Mutations in a minibinder against a Halothiobacillus chemoreceptor zinc-binding domain

A glycine, the only amino acid without a side chain, lay in a helix at the binding site, flanked on neighbouring turns by a leucine and a methionine. The target was a chemoreceptor zinc-binding domain-containing protein from an unclassified Halothiobacillus, and the binder had 63 residues and two helices. All structures and binding outcomes were computational predictions, not measurements.

Target sequence: MGMLNWLKARLSGDQTSELILKKGEEELHGLNLKEALDAHEAWNTRLKSILAGTSTESIQVSEIAQDCNCHLGKWIYGSGKKSHSSYEEYAILRKTHAEFHLCAGEILMEHQAGNHDVAENLLKSKFRNLSNRIQLDLVRLFTKA

Starting binder: MTEEEKKMKEILDEMLDIIAKLIRMAFEEMEKTGSTRITRSLLKILFSLYQMNQNAIRKYNSI

A model of the two together, with the target as the first chain:
């Protein structure tokens, strides 16, 4: 079963599918596909906890909006840039990932301003969609490279 | 896609990065100064521009 078909199942809620990677498909110059997918999926849980008030995390809106500090962002602006900057799939991933972080900043901003319904709506709609698109963009890049 | 359309897509791609930088700068200013209605209004404008720019780029990607 290919990476794209596995991802489509994962995004539809099917956790019974197992990702089977061929030799050399699991890592791209220091970026492990499964770890990257899992780390970005964890962002939804992280923001849910902040909005619910169950997180003790102290984070600034400007920090969360930066796309260069997370695991994927460090790869994008580090070894990923050096090795894959000519790929259209890399350019798409970078832009989607930047938009994801801007959306996270918007969510946190609205939450801190007391606009809880707006923050929750962004998390469930725009942010969820961007998270799914990052996973798709990652799989497409790994398949191309 | 025509050469003219390709050039326009490149301009829109660059504009996207500029708008993102402006959004991040506005977030920083809001946090340093304690935020005002003006800063919040600016952010709404910038996010609208970002979305319009993305929509325009997506139209070129579908050609």
């Amino acid at each position: 079963m290919g990476m794209l078909n596995w991802l489509k199942a994962r995004l539809s809620g099917d956790q019974t599918s197992e990702l089977i990677l061929k030799k050399g498909e699991e890592e791209l110059h220091g970026l492990n596909l499964k770890e990257a997918l899992d780390a970005h999926e964890a962002w939804n849980t992280r923001l849910k906890s902040i909005l619910a008030g169950t997180s003790t995390e102290s984070i600034q809106v400007s920090e969360i909006a930066q796309d260069c500090n997370c695991h994927l962002g460090k790869w994008i602006y580090g070894s990923g840039k050096k090795s894959h900057s000519s790929y259209e799939e890399y350019a798409i991933l970078r832009k989607t990932h930047a938009e994801f972080h801007l959306c996270a900043g918007e969510i946190l901003m609205e939450h801190q301003a007391g606009n809880h319904d707006v923050a929750e709506n962004l998390l469930k709609s725009k942010f969820r969609n961007l998270s799914n698109r990052i996973q798709l963009d990652l799989v497409r890049l790994f398949t191309k490279a | 896609m025509t050469e003219e359309e390709k050039k326009m897509k490149e301009i829109l791609d660059e504009m996207l990065d500029i708008i993102a930088k402006l959004i991040r700068m506005a977030f920083e200013e809001m946090e340093k100064t304690g935020s005002t209605r003006i800063t919040r209004s600016l952010l709404k404008i910038l996010f609208s521009l970002y979305q319009m720019n993305q929509n325009a780029i997506r139209k070129y990607n579908s050609i």

Every mutation was in the binder. Each mutant was made from, and compared with, the best design so far, called the template.

(1) L16E replaced a leucine that only grazed target K95. Computed binding went up, and the mutant became the template. The glutamate lay against K95 and formed a salt bridge, which probably outweighed its proximity to the like-charged target E99 and the loss of two salt bridges elsewhere.

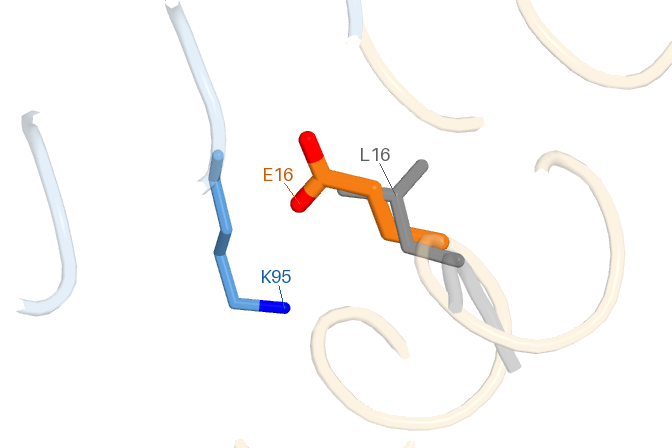
L16E beside target K95, with the old side chain in gray, the new one in orange and the target in blue. These views use one predicted model apiece and draw its polar contacts as dashes; some don't hold up in repeat predictions, and the text doesn't count them.

(2) R24Y+E28Y+E31Q altered three polar residues. R24 had formed a salt bridge with target D67 and a hydrogen bond to the A65 backbone, E28 had brushed S62 and Q66, and E31 had hydrogen-bonded to the V61 and S62 backbone. The predicted effect was strongly negative. The salt bridge and those backbone bonds disappeared, although Q31 kept a bond to the S62 side chain. A neutral amide may have accepted backbone hydrogen bonds less well than a carboxylate.

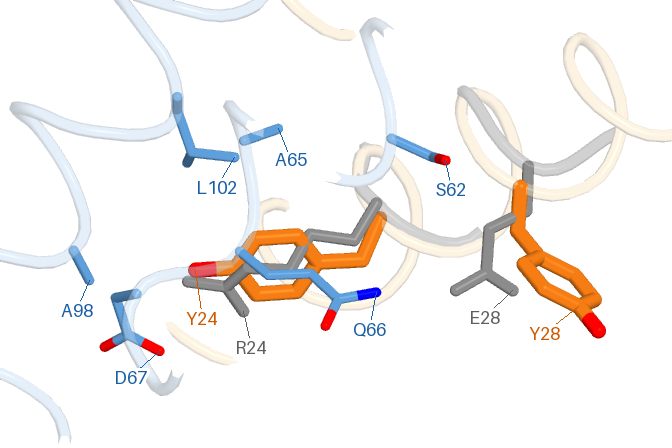
R24Y and E28Y with target S62, A65, Q66, D67 and L102.

(3) R24V+F27Y+E31I changed the same arginine and glutamate, plus a phenylalanine nestled among target V61, S62, A65, G105 and M109. Computed binding fell sharply. No reliable complex emerged, so the responsible mutation could not be identified, although isoleucine could not have made the hydrogen bonds of E31.

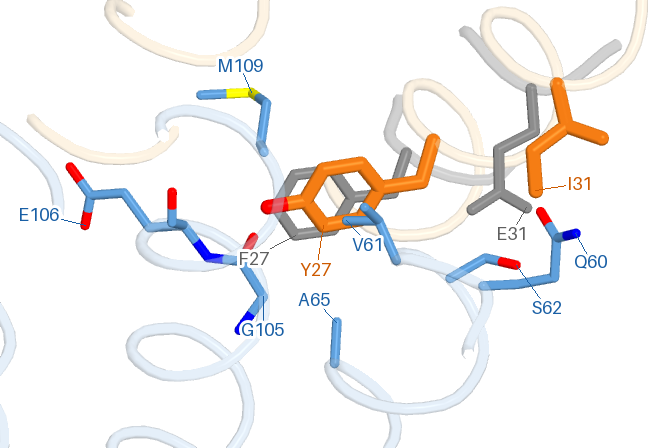
F27Y and E31I with target Q60, V61, S62, A65, G105 and M109.

(4) E28K+E31D+S35N involved E28 at the edge of target S62, E31 bonded to V61 and S62, and a loop serine without a stable partner. Computed binding rose, and all three were carried forward. D31 preserved the hydrogen bonds, N35 added others to target Q112 and the M109 backbone, and binder R40 settled against M109 and A113. These additions may have offset binder R24 losing its links to A65, D67 and L102, but no mutation was tested alone.

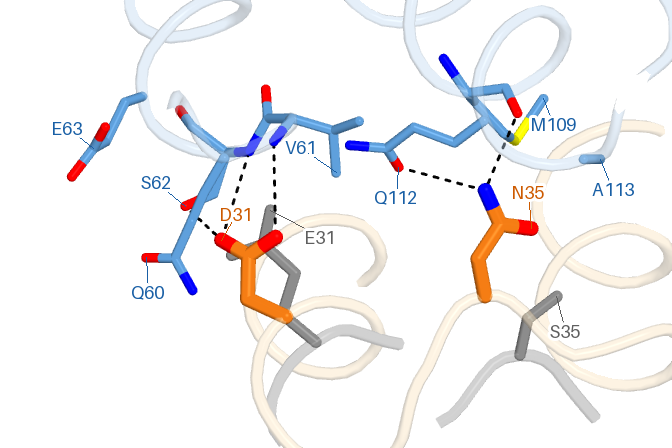
E31D and S35N with target Q60, V61, S62, M109, Q112 and A113.

(5) E16L+D31M+F47W removed the acids paired with target K95 and with V61 and S62, and enlarged a ring resting on L102 and E106. The predicted effect was large and negative. The binder could not be placed with confidence, plausibly because two polar anchors were removed together.

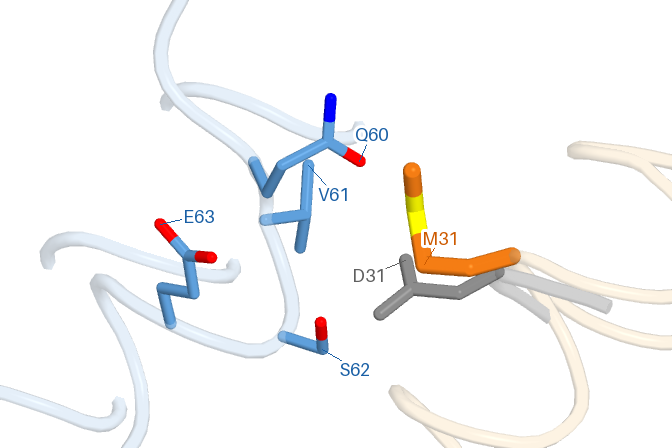
D31M with target Q60, V61, S62 and E63.

(6) F27Y added a hydroxyl to the ring lying over target G105. Computed binding went down. Y27 hydrogen-bonded to the backbone of target L102 and E106 but lost M109, while binder F47 lost L102. The new bonds apparently did not repay the disturbed packing and the cost of burying a polar group.

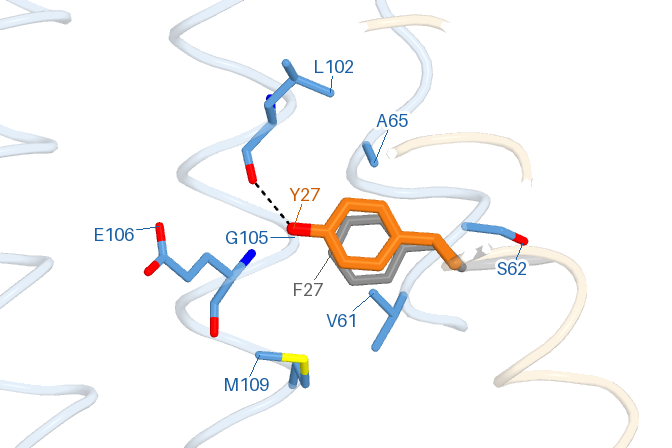
F27Y with target V61, S62, A65, L102, G105, E106 and M109.

(7) K28R+D31E+F47Q changed residues that had, respectively, skimmed target S62, bonded to V61 and S62, and covered L102 and E106. Computed binding dropped steeply. E31 kept the hydrogen bonds, but Q47 no longer reached L102 and binder N35 lost both of its bonds. The loop's detachment and a polar residue at 47 could each have contributed.

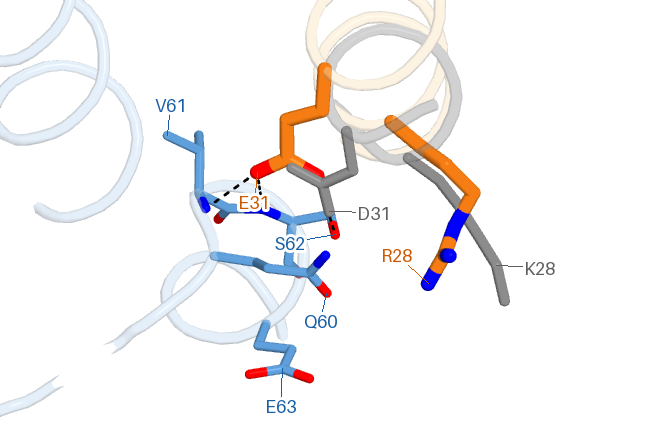
D31E and K28R with target Q60, V61, S62 and E63.

(8) E16I+R40Q+R58Y replaced the salt-bridge partner of target K95, an arginine lying along M109 and A113, and an arginine with no lasting contact. The predicted effect was negative. I16 touched K95 without pairing charges, neither Q40 nor Y58 engaged the target, and binder N35 again lost its bonds. The losses at 16 and around the loop were the likely causes.

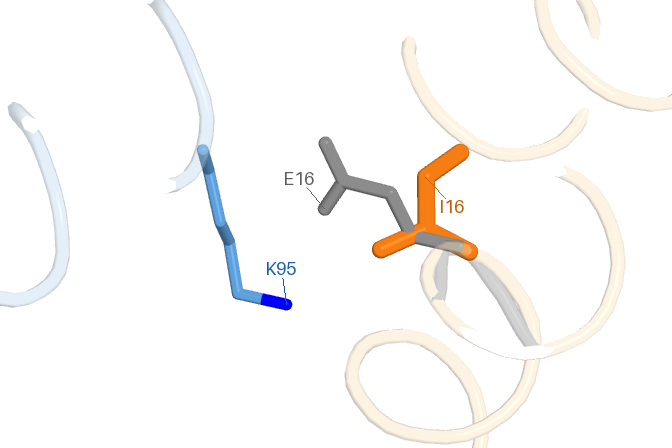
E16I beside target K95.

(9) F47L shrank the side chain resting on target L102 and E106. Computed binding was essentially unchanged, and the template was retained. L47 touched only E106, and salt bridges shifted elsewhere, suggesting that an aromatic ring was dispensable here.

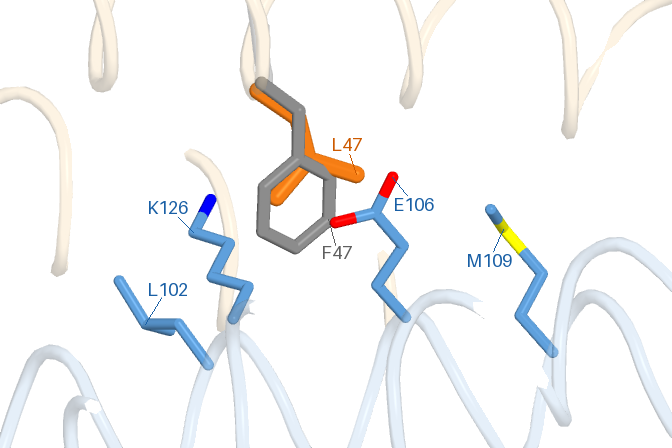
F47L with target L102, E106, M109 and K126.

(10) F27Y+Q54I+R58L altered the ring over target G105, a glutamine hydrogen-bonded to E99, and the unengaged R58. Computed binding declined. Y27 again traded M109 for backbone bonds, and I54 touched E99 without bonding to it. The tyrosine may have been sufficient to cause the decline, given mutant 6.

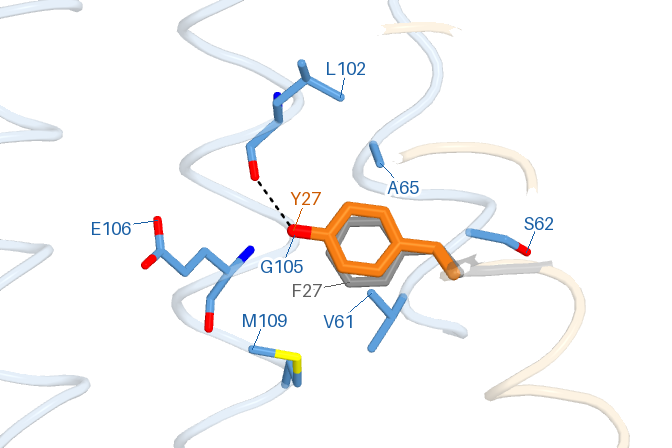
F27Y with target V61, S62, A65, L102, G105, E106 and M109.

(11) R58F replaced an arginine that had no steady partner in the template. The predicted effect was neutral, and the mutation was not kept. F58 found no partner either, consistent with a peripheral position.

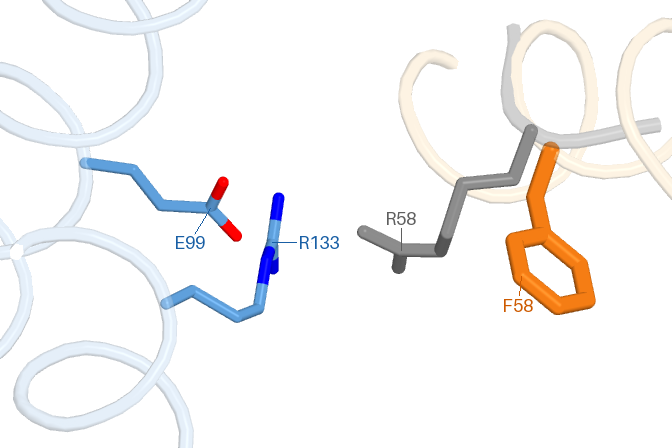
R58F with target E99 and R133.

(12) R24V+F47L+Q54K changed residues touching target Q66, the L102 and E106 pair, and E99, respectively. The predicted effect was positive, and this mutant became the template. V24 retained Q66, L47 retained E106, and K54 formed a salt bridge with E99, which no longer lay close to binder E16. Since F47L alone had been neutral, better charge pairing was a plausible explanation, though R24V may also have contributed.

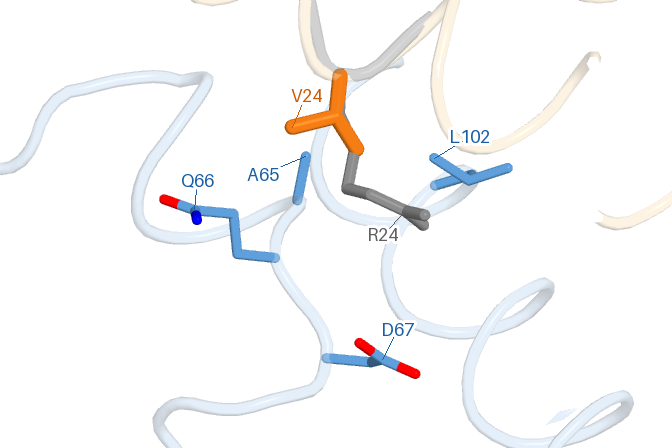
R24V with target A65, Q66, D67 and L102.

(13) A20V+F27A+L47F involved an alanine just reaching target L102, the ring over G105, and the leucine against E106. Computed binding went down. V20 and F47 both met L102, and F47 also reached M109, but A27 lost A65, G105 and M109. Added packing nearby apparently could not make up for the missing ring.

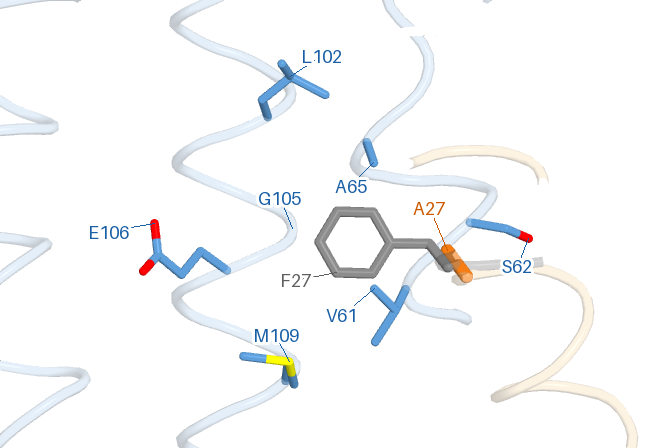
F27A with target V61, S62, A65, L102, G105, E106 and M109.

(14) K44Y replaced a lysine that formed a salt bridge with target E110. Computed binding held level, so the lysine stayed. Y44 hydrogen-bonded to E110 and lay against both it and M109, probably an even exchange.

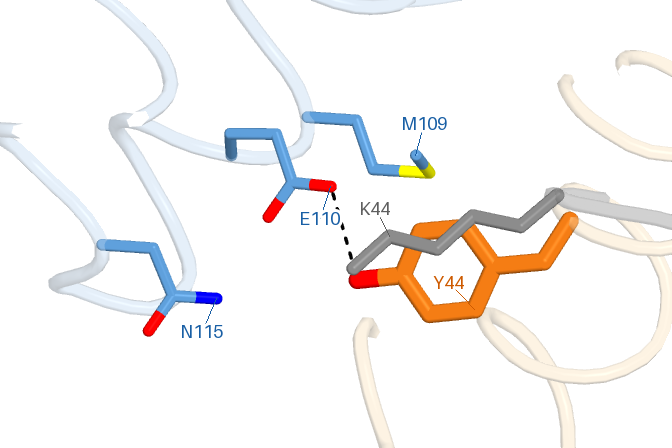
K44Y with target M109, E110 and N115.

(15) L43V shortened a side chain in contact with target M109. The predicted effect was negligible, and the template stood. V43 still reached M109, as binder K44 now did, while binder M30 lost V61. Either aliphatic residue seemed adequate.

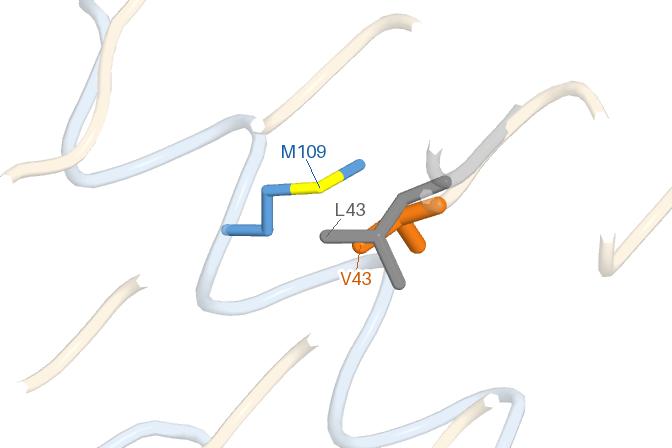
L43V beside target M109.

(16) F27L+R40W+K54F replaced the ring over target G105, the arginine along M109 and A113, and the lysine paired with E99. Computed binding went far down. No dependable binding mode was obtained, leaving the separate costs of the three mutations unresolved.

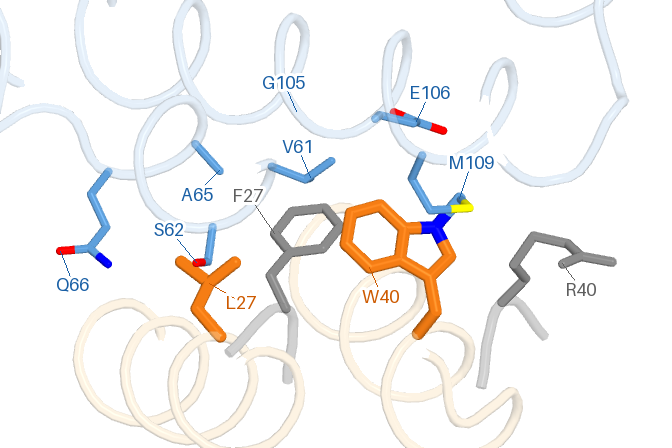
F27L and R40W with target V61, S62, A65, G105, E106 and M109.

(17) E16D+L47F+R58Q changed the acid paired with target K95, the leucine against E106, and an arginine now near the like-charged R133. Computed binding showed no real change, and none was adopted. D16 kept the salt bridge, F47 regained L102, and Q58 avoided R133, while binder Q51 lost a hydrogen bond to K126. Charge seemed to matter more than length at 16.

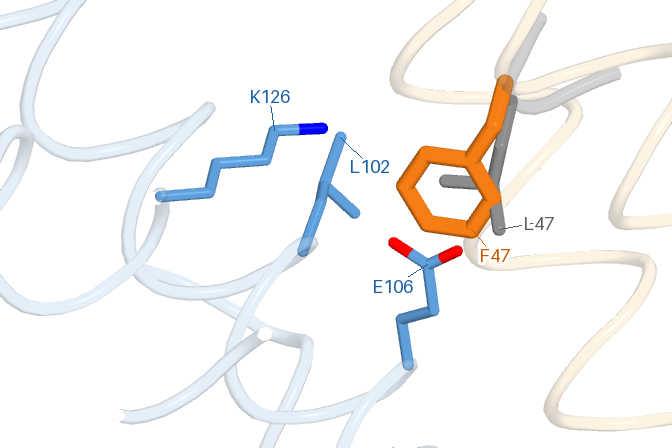
L47F with target L102, E106 and K126.

(18) D13N+R40Q+Y50M altered a residue with a backbone hydrogen bond to target K95, the arginine along M109 and A113, and a tyrosine covering E99 and L102. The predicted effect was strongly negative. N13 still bonded to K95, but Q40 and M50 made only glancing contacts, and binder D17 lost its salt bridge to K95. Weakening several parts of the interface at once probably explained the drop.

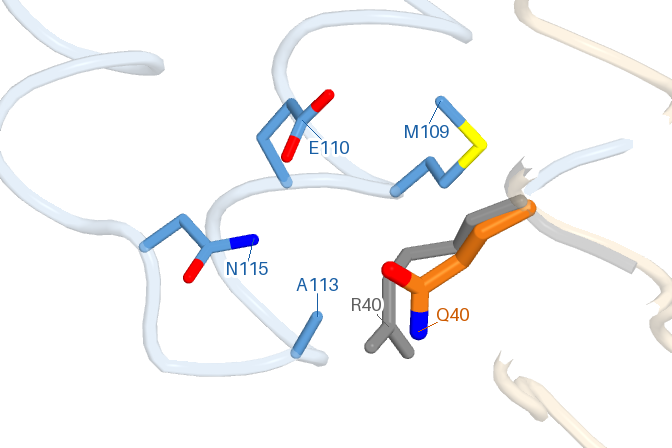
R40Q with target M109, E110, A113 and N115.

The best design was mutant 12, which carried L16E+R24V+E28K+E31D+S35N+F47L+Q54K. Its computed binding was far above that of the starting binder, and its interface was predicted with confidence.

Final binder: MTEEEKKMKEILDEMEDIIAKLIVMAFKEMDKTGNTRITRSLLKILLSLYQMNKNAIRKYNSI

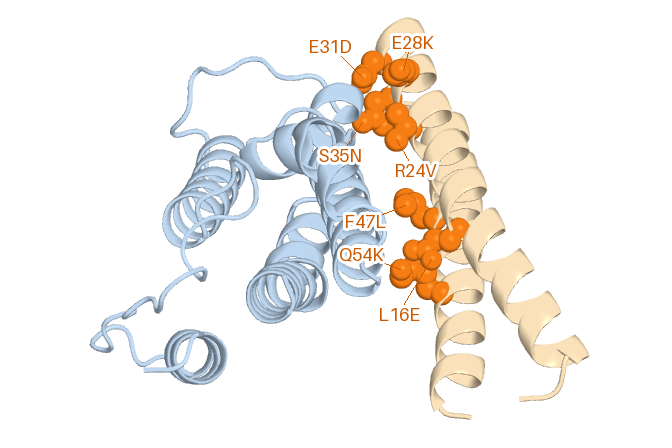
The final complex, with the target in pale blue, the binder in pale orange and side chains that differ from the start as orange spheres.

Overall, the predictions favored a nonpolar centre ringed by matched polar groups. At the centre, they favored phenylalanine at binder position 27, over target G105 and between V61, A65 and M109. Around it, they favored acids at 16 and 17 facing target K95 and R94, aspartate at 31 for the V61 and S62 backbone, asparagine at 35 for M109 and Q112, and lysine at 54 for E99. Keeping binder R40 along target M109 and A113, and binder Y50 over E99 and L102, also appeared favorable. Of these peripheral preferences, only the acid at 16 was shown by a single mutation.

Binder positions 43 (leucine or valine), 44 (lysine or tyrosine), 47 (leucine or phenylalanine) and 58 were tolerant. The predictions argued against tyrosine at 27 and, on the evidence of combined mutants, against smaller residues there, uncharged residues at 16 or 31, and replacement of binder R40.